# Fitting a minibinder to diadenylate cyclase

This site on diadenylate cyclase mixes greasy side chains with loops bearing charges and exposed backbone. The chemical problem for a binder is to cover the nonpolar surface while compensating any polar groups it takes away from water.

Target sequence: MQIESLRELLEDVRRGAGRSFSGIGVLVSNNPSGLPIVPLRPLAATPTFGSTHEMLIAISDKAHELHDGFHIVTSDLRIVRFSQYFSPSIVPGLKADPARRGGGRYMAAMFGSTLQDVVASGVASVDYGVAVFEGGREVAAT

Starting minibinder, 91 residues: LRRFIAAVREYGRENPEVREKLLRFAKNEIMGQSARVISSEETLREVRRILSRLVSAFKNEGEDFDTVLDNIQAELEEVYRAYEAAEAAAQ

Predicted structure:
């Protein structure tokens, strides 16, 4: 799994999103059942057509019931879970970049990227663009 | 709740520059945990209102970080206690 593929996915979503863009959080995992997640909307209809970024754009609207939480994709960037409440533990000693104006989604992605079953994580926001994480560290664009 | 608030307090004291981000994280975590044990939508809306107000007090009114956490714990413990009492009475 290339971390840059995750960055490109999130950039495509942010670029394609409208002015109602909610922001988005994504976890990359090939073992989603091992993650501390619970569906936020267990009865909601999920998208069944389109590429990964098209589906994520469609649900990342503030009015859409699936907009919040984290979406889980496999290493080949295929969505396997939508809108999960994701409960990572606070990791002592990790430092968030104060220059990023991210909030709770940013912090969850950072802490969550330390979990064994999380290959990488990422967030996209109107405020700061895209951030991706691996092993508790934000990975700079190359 | 109490142990989670302690962890937030410790991290925020060690990392004062990200306290707002941390409080937004805490709000999301508390909402998620509350939704797992509270079935009343009205009670969940009250929890969200309290959290939003207290995070805003930090961000917009300059309220002290430790005071915000103390208030979150105290106000939510009261909401949870009232919810549990109402559930027990309905048995």
């Amino acid at each position: 799994m290339q971390i840059e593929s995750l960055r490109e996915l999130l950039e495509d979503v942010r670029r394609g999103a409208g002015r109602s863009f909610s922001g988005i959080g994504v976890l990359v995992s090939n073992n989603p059942s091992g993650l501390p997640i619970v569906p936020l909307r267990p009865l909601a209809a999920t998208p069944t057509f389109g590429s990964t970024h098209e589906m994520l754009i469609a649900i990342s609207d503030k009015a859409h019931e699936l907009h919040d939480g984290f979406h889980i994709v496999t290493s080949d960037l295929r969505i396997v879970r939508f809108s999960q409440y994701f409960s990572p533990s606070i990791v002592p000693g990790l430092k968030a970049d104060p220059a990023r104006r991210g909030g709770g989604r940013y912090m969850a992605a950072m802490f969550g990227s330390t979990l064994q079953d999380v290959v990488a994580s990422g967030v996209a926001s109107v405020d700061y663009g895209v951030a991706v994480f691996e092993g508790g560290r934000e990975v700079a664009a190359t | 709740l109490r142990r989670f608030i302690a962890a937030v307090r410790e991290y925020g004291r060690e990392n004062p520059e990200v306290r707002e981000k941390l409080l937004r994280f805490a709000k999301n975590e508390i909402m998620g945990q509350s939704a797992r044990v509270i079935s009343s939508e009205e009670t969940l809306r009250e929890v969200r209102r309290i959290l939003s107000r207290l995070v805003s007090a930090f961000k917009n009114e300059g309220e002290d970080f430790d005071t915000v956490l103390d208030n979150i714990q105290a106000e939510l413990e009261e909401v949870y206690r009232a919810y549990e009492a109402a559930e027990a009475a309905a048995q």

All structures and outcomes are computed rather than measured, with each effect drawn from a comparison of predicted interfaces. Every mutant is made from and judged against the incumbent, the best design so far.

## 1. R24E

Q: Binder Arg24, in helix 2, rests against target Gly103. Is R24E predicted to be deleterious to binding?

A: No; it is predicted to be advantageous, and this mutant becomes the incumbent. Glu24 only grazes target Gly104, but binder Phe4 and Val8 now meet target Ile90, and binder Phe25 reaches target Pro88. Hydrogen bonds to target Asp97 and Tyr85 disappear. Reversing the charge near target Arg101 may let the binder settle better.

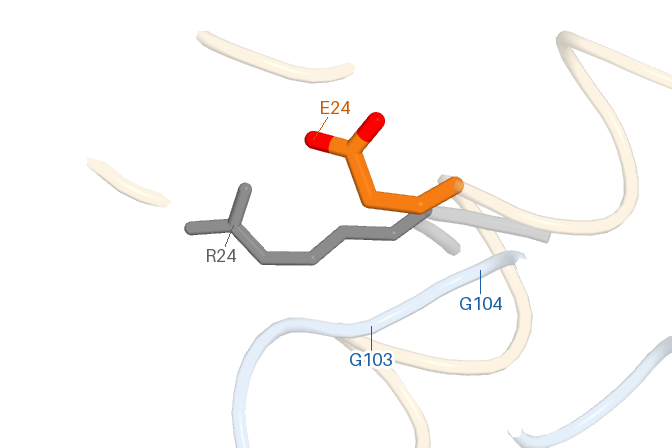
R24E beside target Gly103 and Gly104, with the old side chain gray, the new one orange and target residues blue. The close-ups each come from a single predicted structure, whose polar contacts are dashed; the discussion ignores those that don't recur across predictions.

## 2. A7W

Q: Binder Ala7, in helix 1, brushes target Ile90. Which direction does predicted affinity move with A7W?

A: Steeply downward. The mutant cannot be placed reliably on the target; there is probably no room here for tryptophan's rings.

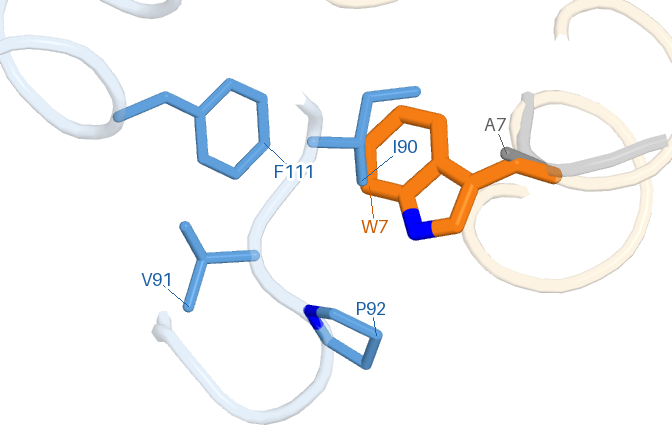
A7W laid onto the incumbent's pose, with target Ile90, Val91, Pro92 and Phe111.

## 3. V8A

Q: Binder Val8, in helix 1, lies against target Ile90. Could V8A boost affinity?

A: No, it greatly reduces predicted binding. No dependable binding arrangement emerges, perhaps because alanine is too short to help enclose that isoleucine.

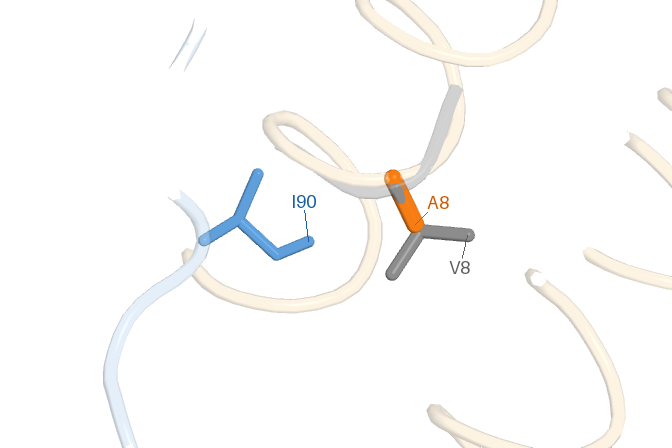
V8A superimposed on the incumbent's pose, with target Ile90.

## 4. Y11F

Q: Binder Tyr11, in helix 1, contacts target Ile90, Met107 and Phe111 and hydrogen-bonds to the target's Leu94 backbone. Is Y11F deleterious?

A: Yes, it is predicted to be. Phe11 keeps the nonpolar contacts and adds target Val91 and Leu94, but lacks the hydroxyl for the hydrogen bond. That loss is the likely cost, although contacts with target Tyr85 also rearrange and binder Arg36 leaves target Val38.

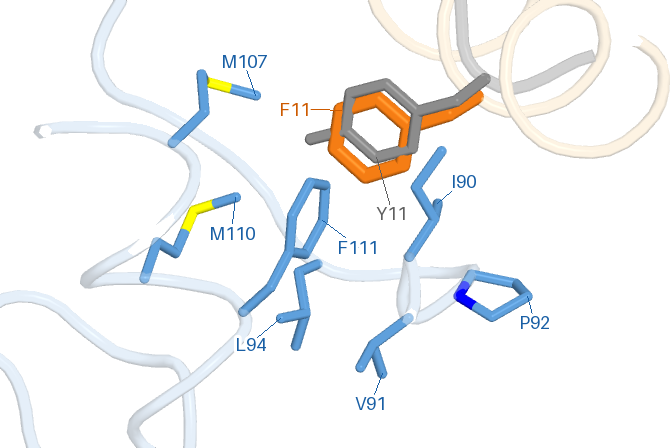
Y11F among target Ile90, Val91, Leu94, Met107 and Phe111.

## 5. M31L

Q: Binder Met31, in helix 2, leans on target Tyr85. Which way does computed affinity move with M31L?

A: Nowhere; it stays about level, and Met31 is kept. Leucine meets the same ring, suggesting that either hydrophobic side chain serves.

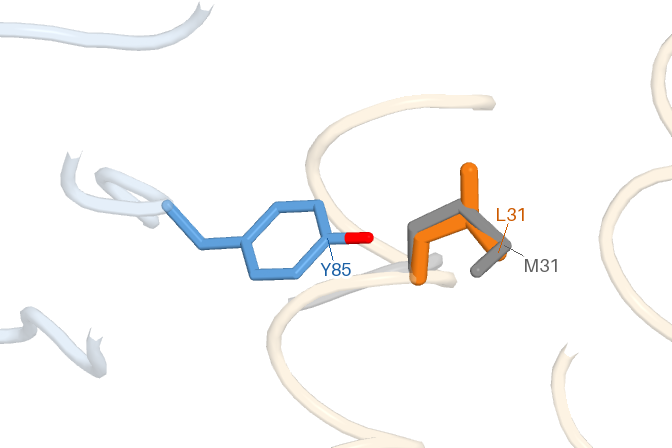
M31L next to target Tyr85.

## 6. E17W

Q: Binder Glu17, in the loop after helix 1, touches target Pro98. Could E17W boost affinity?

A: No, predicted binding stays level. Trp17 meets the same proline and finds no further partner, so its extra surface apparently goes unused.

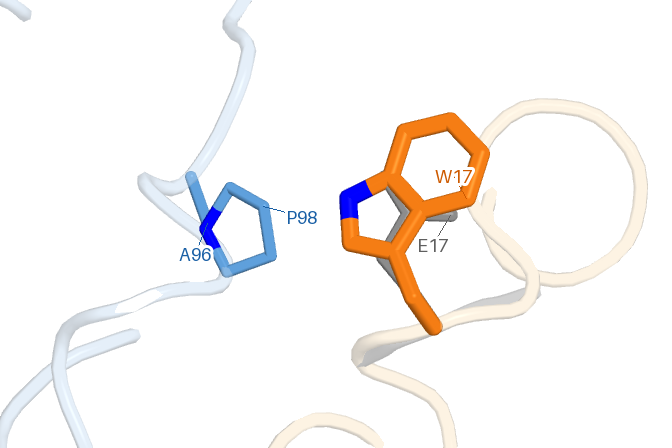
E17W near target Ala96 and Pro98.

## 7. E17R

Q: The incumbent retains Glu17 against target Pro98. Is E17R deleterious to binding?

A: Yes, severely so in the prediction. Without a trustworthy placement, contacts cannot explain the drop. Since bulky tryptophan is tolerated, charge is a likelier cause than size: this target loop carries Lys95, Arg100 and Arg101.

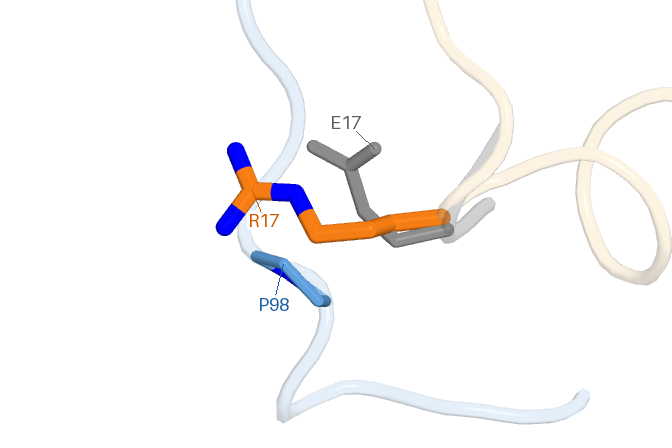
E17R overlaid on the incumbent's pose, with target Pro98.

## 8. E14D

Q: Binder Glu14, in helix 1, skims target Lys95. Where does modelled affinity go with E14D?

A: It stays put. Asp14 keeps both the charge and the glancing contact, so side-chain length seems unimportant here.

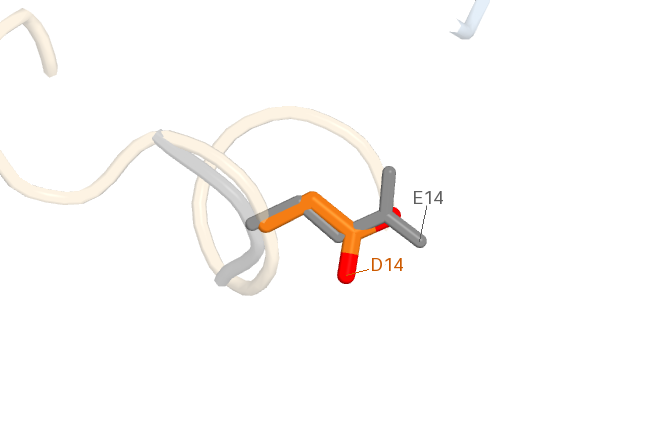
E14D, with no target residue close enough to draw.

## 9. E17D

Q: Binder Glu17 sits against target Pro98. Could shortening it with E17D boost affinity?

A: No, binding is expected to hold steady. Asp17 still reaches the proline and remains negative, which probably makes the two acids interchangeable.

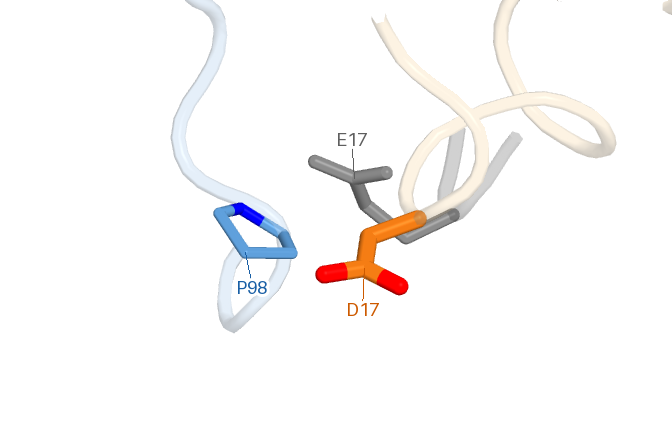
E17D beside target Pro98.

## 10. K21R

Q: Binder Lys21, in helix 2, contacts target Arg100, Arg101, Gly103 and Met107, hydrogen-bonding to the Arg100 backbone. Is K21R deleterious?

A: No, it is predicted to be neutral. Arg21 keeps that bond and adds another to the target's Asp97 backbone, while binder Val18 loses target Ala96 and Pro98. The gains and losses may cancel.

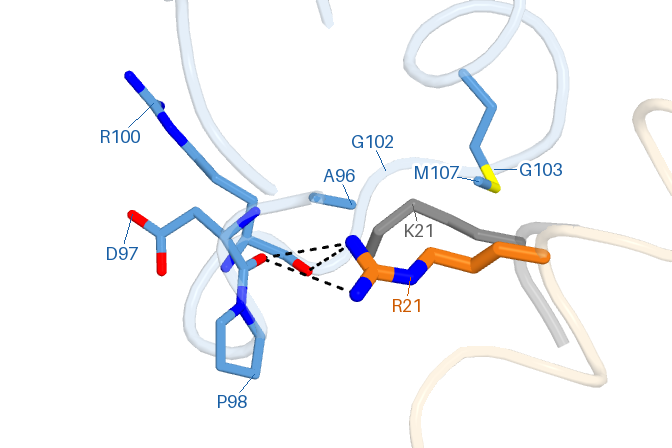
K21R with target Asp97, Arg100, Gly102, Gly103 and Met107.

## 11. K21D

Q: Binder Lys21 still hydrogen-bonds to the backbone of target Arg100. Which direction does predicted affinity move with K21D?

A: Upward, making this mutant the incumbent. Asp21 hydrogen-bonds instead to the backbone of target Gly102 and Gly103. These lead into a target helix, where exposed amide NH groups plausibly suit a short carboxylate. Binder Glu20 also gains a salt bridge to target Arg101, and binder Arg36 a hydrogen bond to the target's Pro36 backbone.

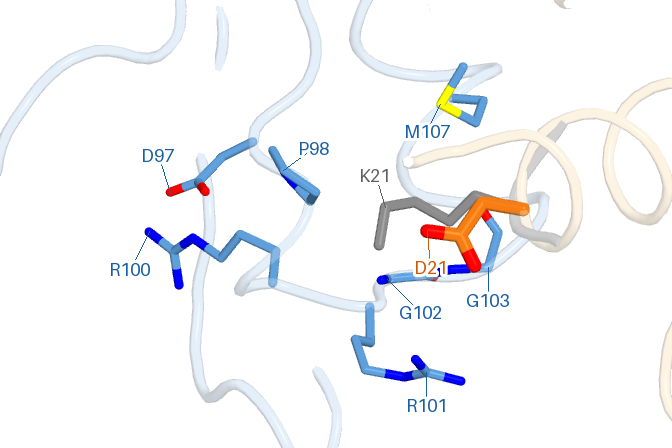
K21D with target Arg100, Arg101, Gly102, Gly103 and Met107.

## 12. N28G

Q: Binder Asn28, in helix 2, lightly touches target Tyr85 and Gly104. Could N28G boost affinity?

A: No, computed binding hardly changes. Gly28 keeps only the faint Tyr85 contact, suggesting that the asparagine side chain contributes little.

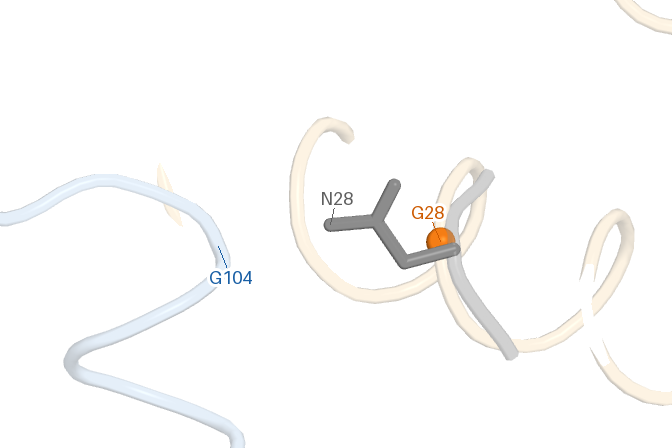
N28G near target Gly104.

## 13. E20Q

Q: Binder Glu20, in helix 2, forms a salt bridge with target Arg101. Is E20Q deleterious?

A: No, the modelled effect is neutral. Gln20 has no lasting target contact, and binder Asp21 loses its bond to target Gly102. Neither interaction appears essential, perhaps because water competes well for these groups.

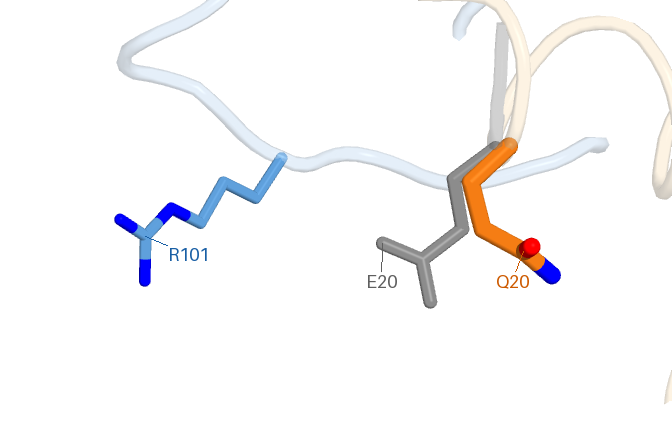
E20Q beside target Arg101.

## 14. E29D

Q: Binder Glu29, in helix 2, rests on target Ser87. Which way does predicted affinity move with E29D?

A: Upward, and the mutation is carried forward. Asp29 stays against Ser87 and hydrogen-bonds to it through the binder's own backbone. Binder Ala7 gains contact with target Ile90 and binder Tyr11 trades target Pro92 for Leu94, while binder Asp21 loses target Arg101 and Gly102. The shorter side chain may allow a snugger overall fit.

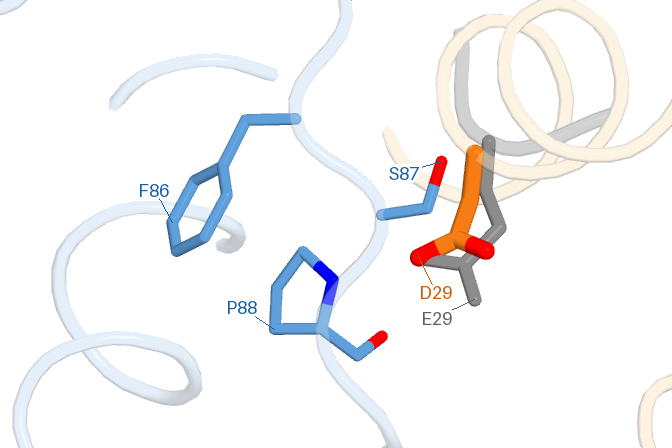
E29D alongside target Phe86, Ser87 and Pro88.

## 15. E14S

Q: Binder Glu14 only just reaches target Lys95. Could E14S boost affinity?

A: No, predicted binding remains level. Ser14 grazes the same lysine, and binder Tyr11 regains target Pro92. The charge at this position seems dispensable.

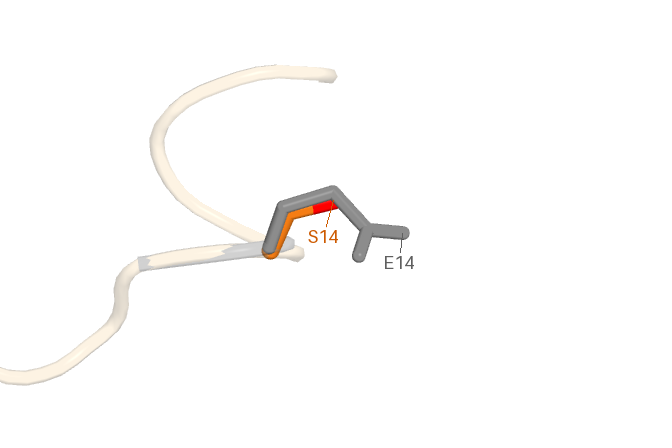
E14S, with no target residue near enough to show.

## 16. N71K

Q: Binder Asn71, in helix 4, makes no consistent contact with the target. Is N71K deleterious?

A: No, it is computed to be neutral. Lys71 also stays out of the interface, which likely explains the indifference.

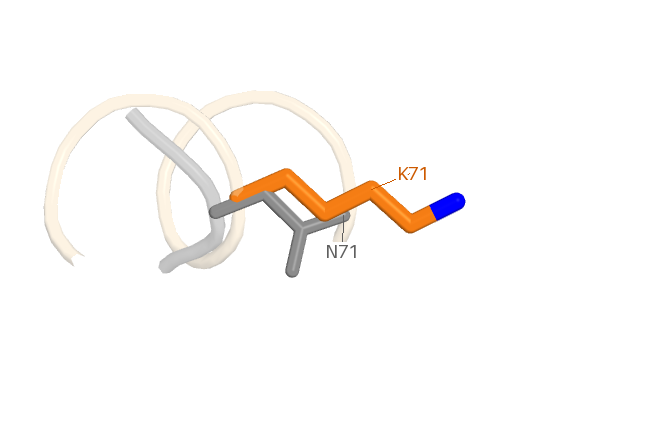
N71K, with no target residue within drawing distance.

## 17. F25W

Q: Binder Phe25, in helix 2, nestles among target Pro88, Ile90, Met107, Ala108 and Phe111. Where does predicted affinity go with F25W?

A: Far downward. Trp25 exchanges target Pro88 for Gly104, and binder Phe4, Ala7 and Val8 all lose target Ile90. The larger ring probably wedges helix 1 away.

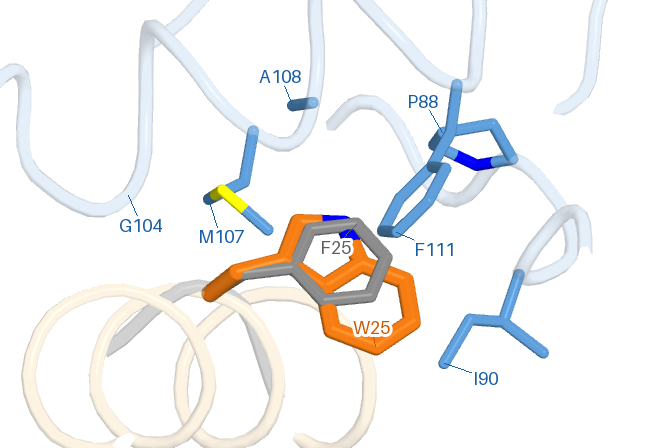
F25W among target Pro88, Ile90, Gly104, Met107, Ala108 and Phe111.

## What the predictions favor

The best design combines R24E, K21D and E29D. It ranks far above the start, and its interface is predicted with confidence.

Final sequence: LRRFIAAVREYGRENPEVREDLLEFAKNDIMGQSARVISSEETLREVRRILSRLVSAFKNEGEDFDTVLDNIQAELEEVYRAYEAAEAAAQ

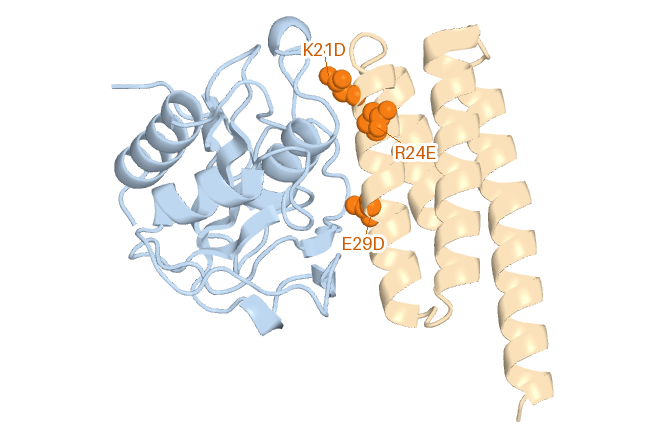
The final complex, with the target pale blue, the binder pale orange and side chains that differ from the start as orange spheres.

The predictions favor a closely fitted hydrophobic core around target Ile90, Met107 and Phe111. On the binder, that means a small Ala7, a branched Val8, a Phe25 ring and a Tyr11 whose hydroxyl can reach the target's Leu94 backbone.

Around this core they favor acidic binder residues: Asp21 against the target's Gly103 backbone, Glu24 nearby and Asp29 at target Ser87. Binder position 31 accepts methionine or leucine against target Tyr85, and binder positions 14, 20, 28 and 71 tolerate the mutations tried.

The binder changes to avoid are tryptophan at 7 or 25, trimming Val8, removing the Tyr11 hydroxyl, and positive charge at 17, 21 or 24, near the target's basic loop.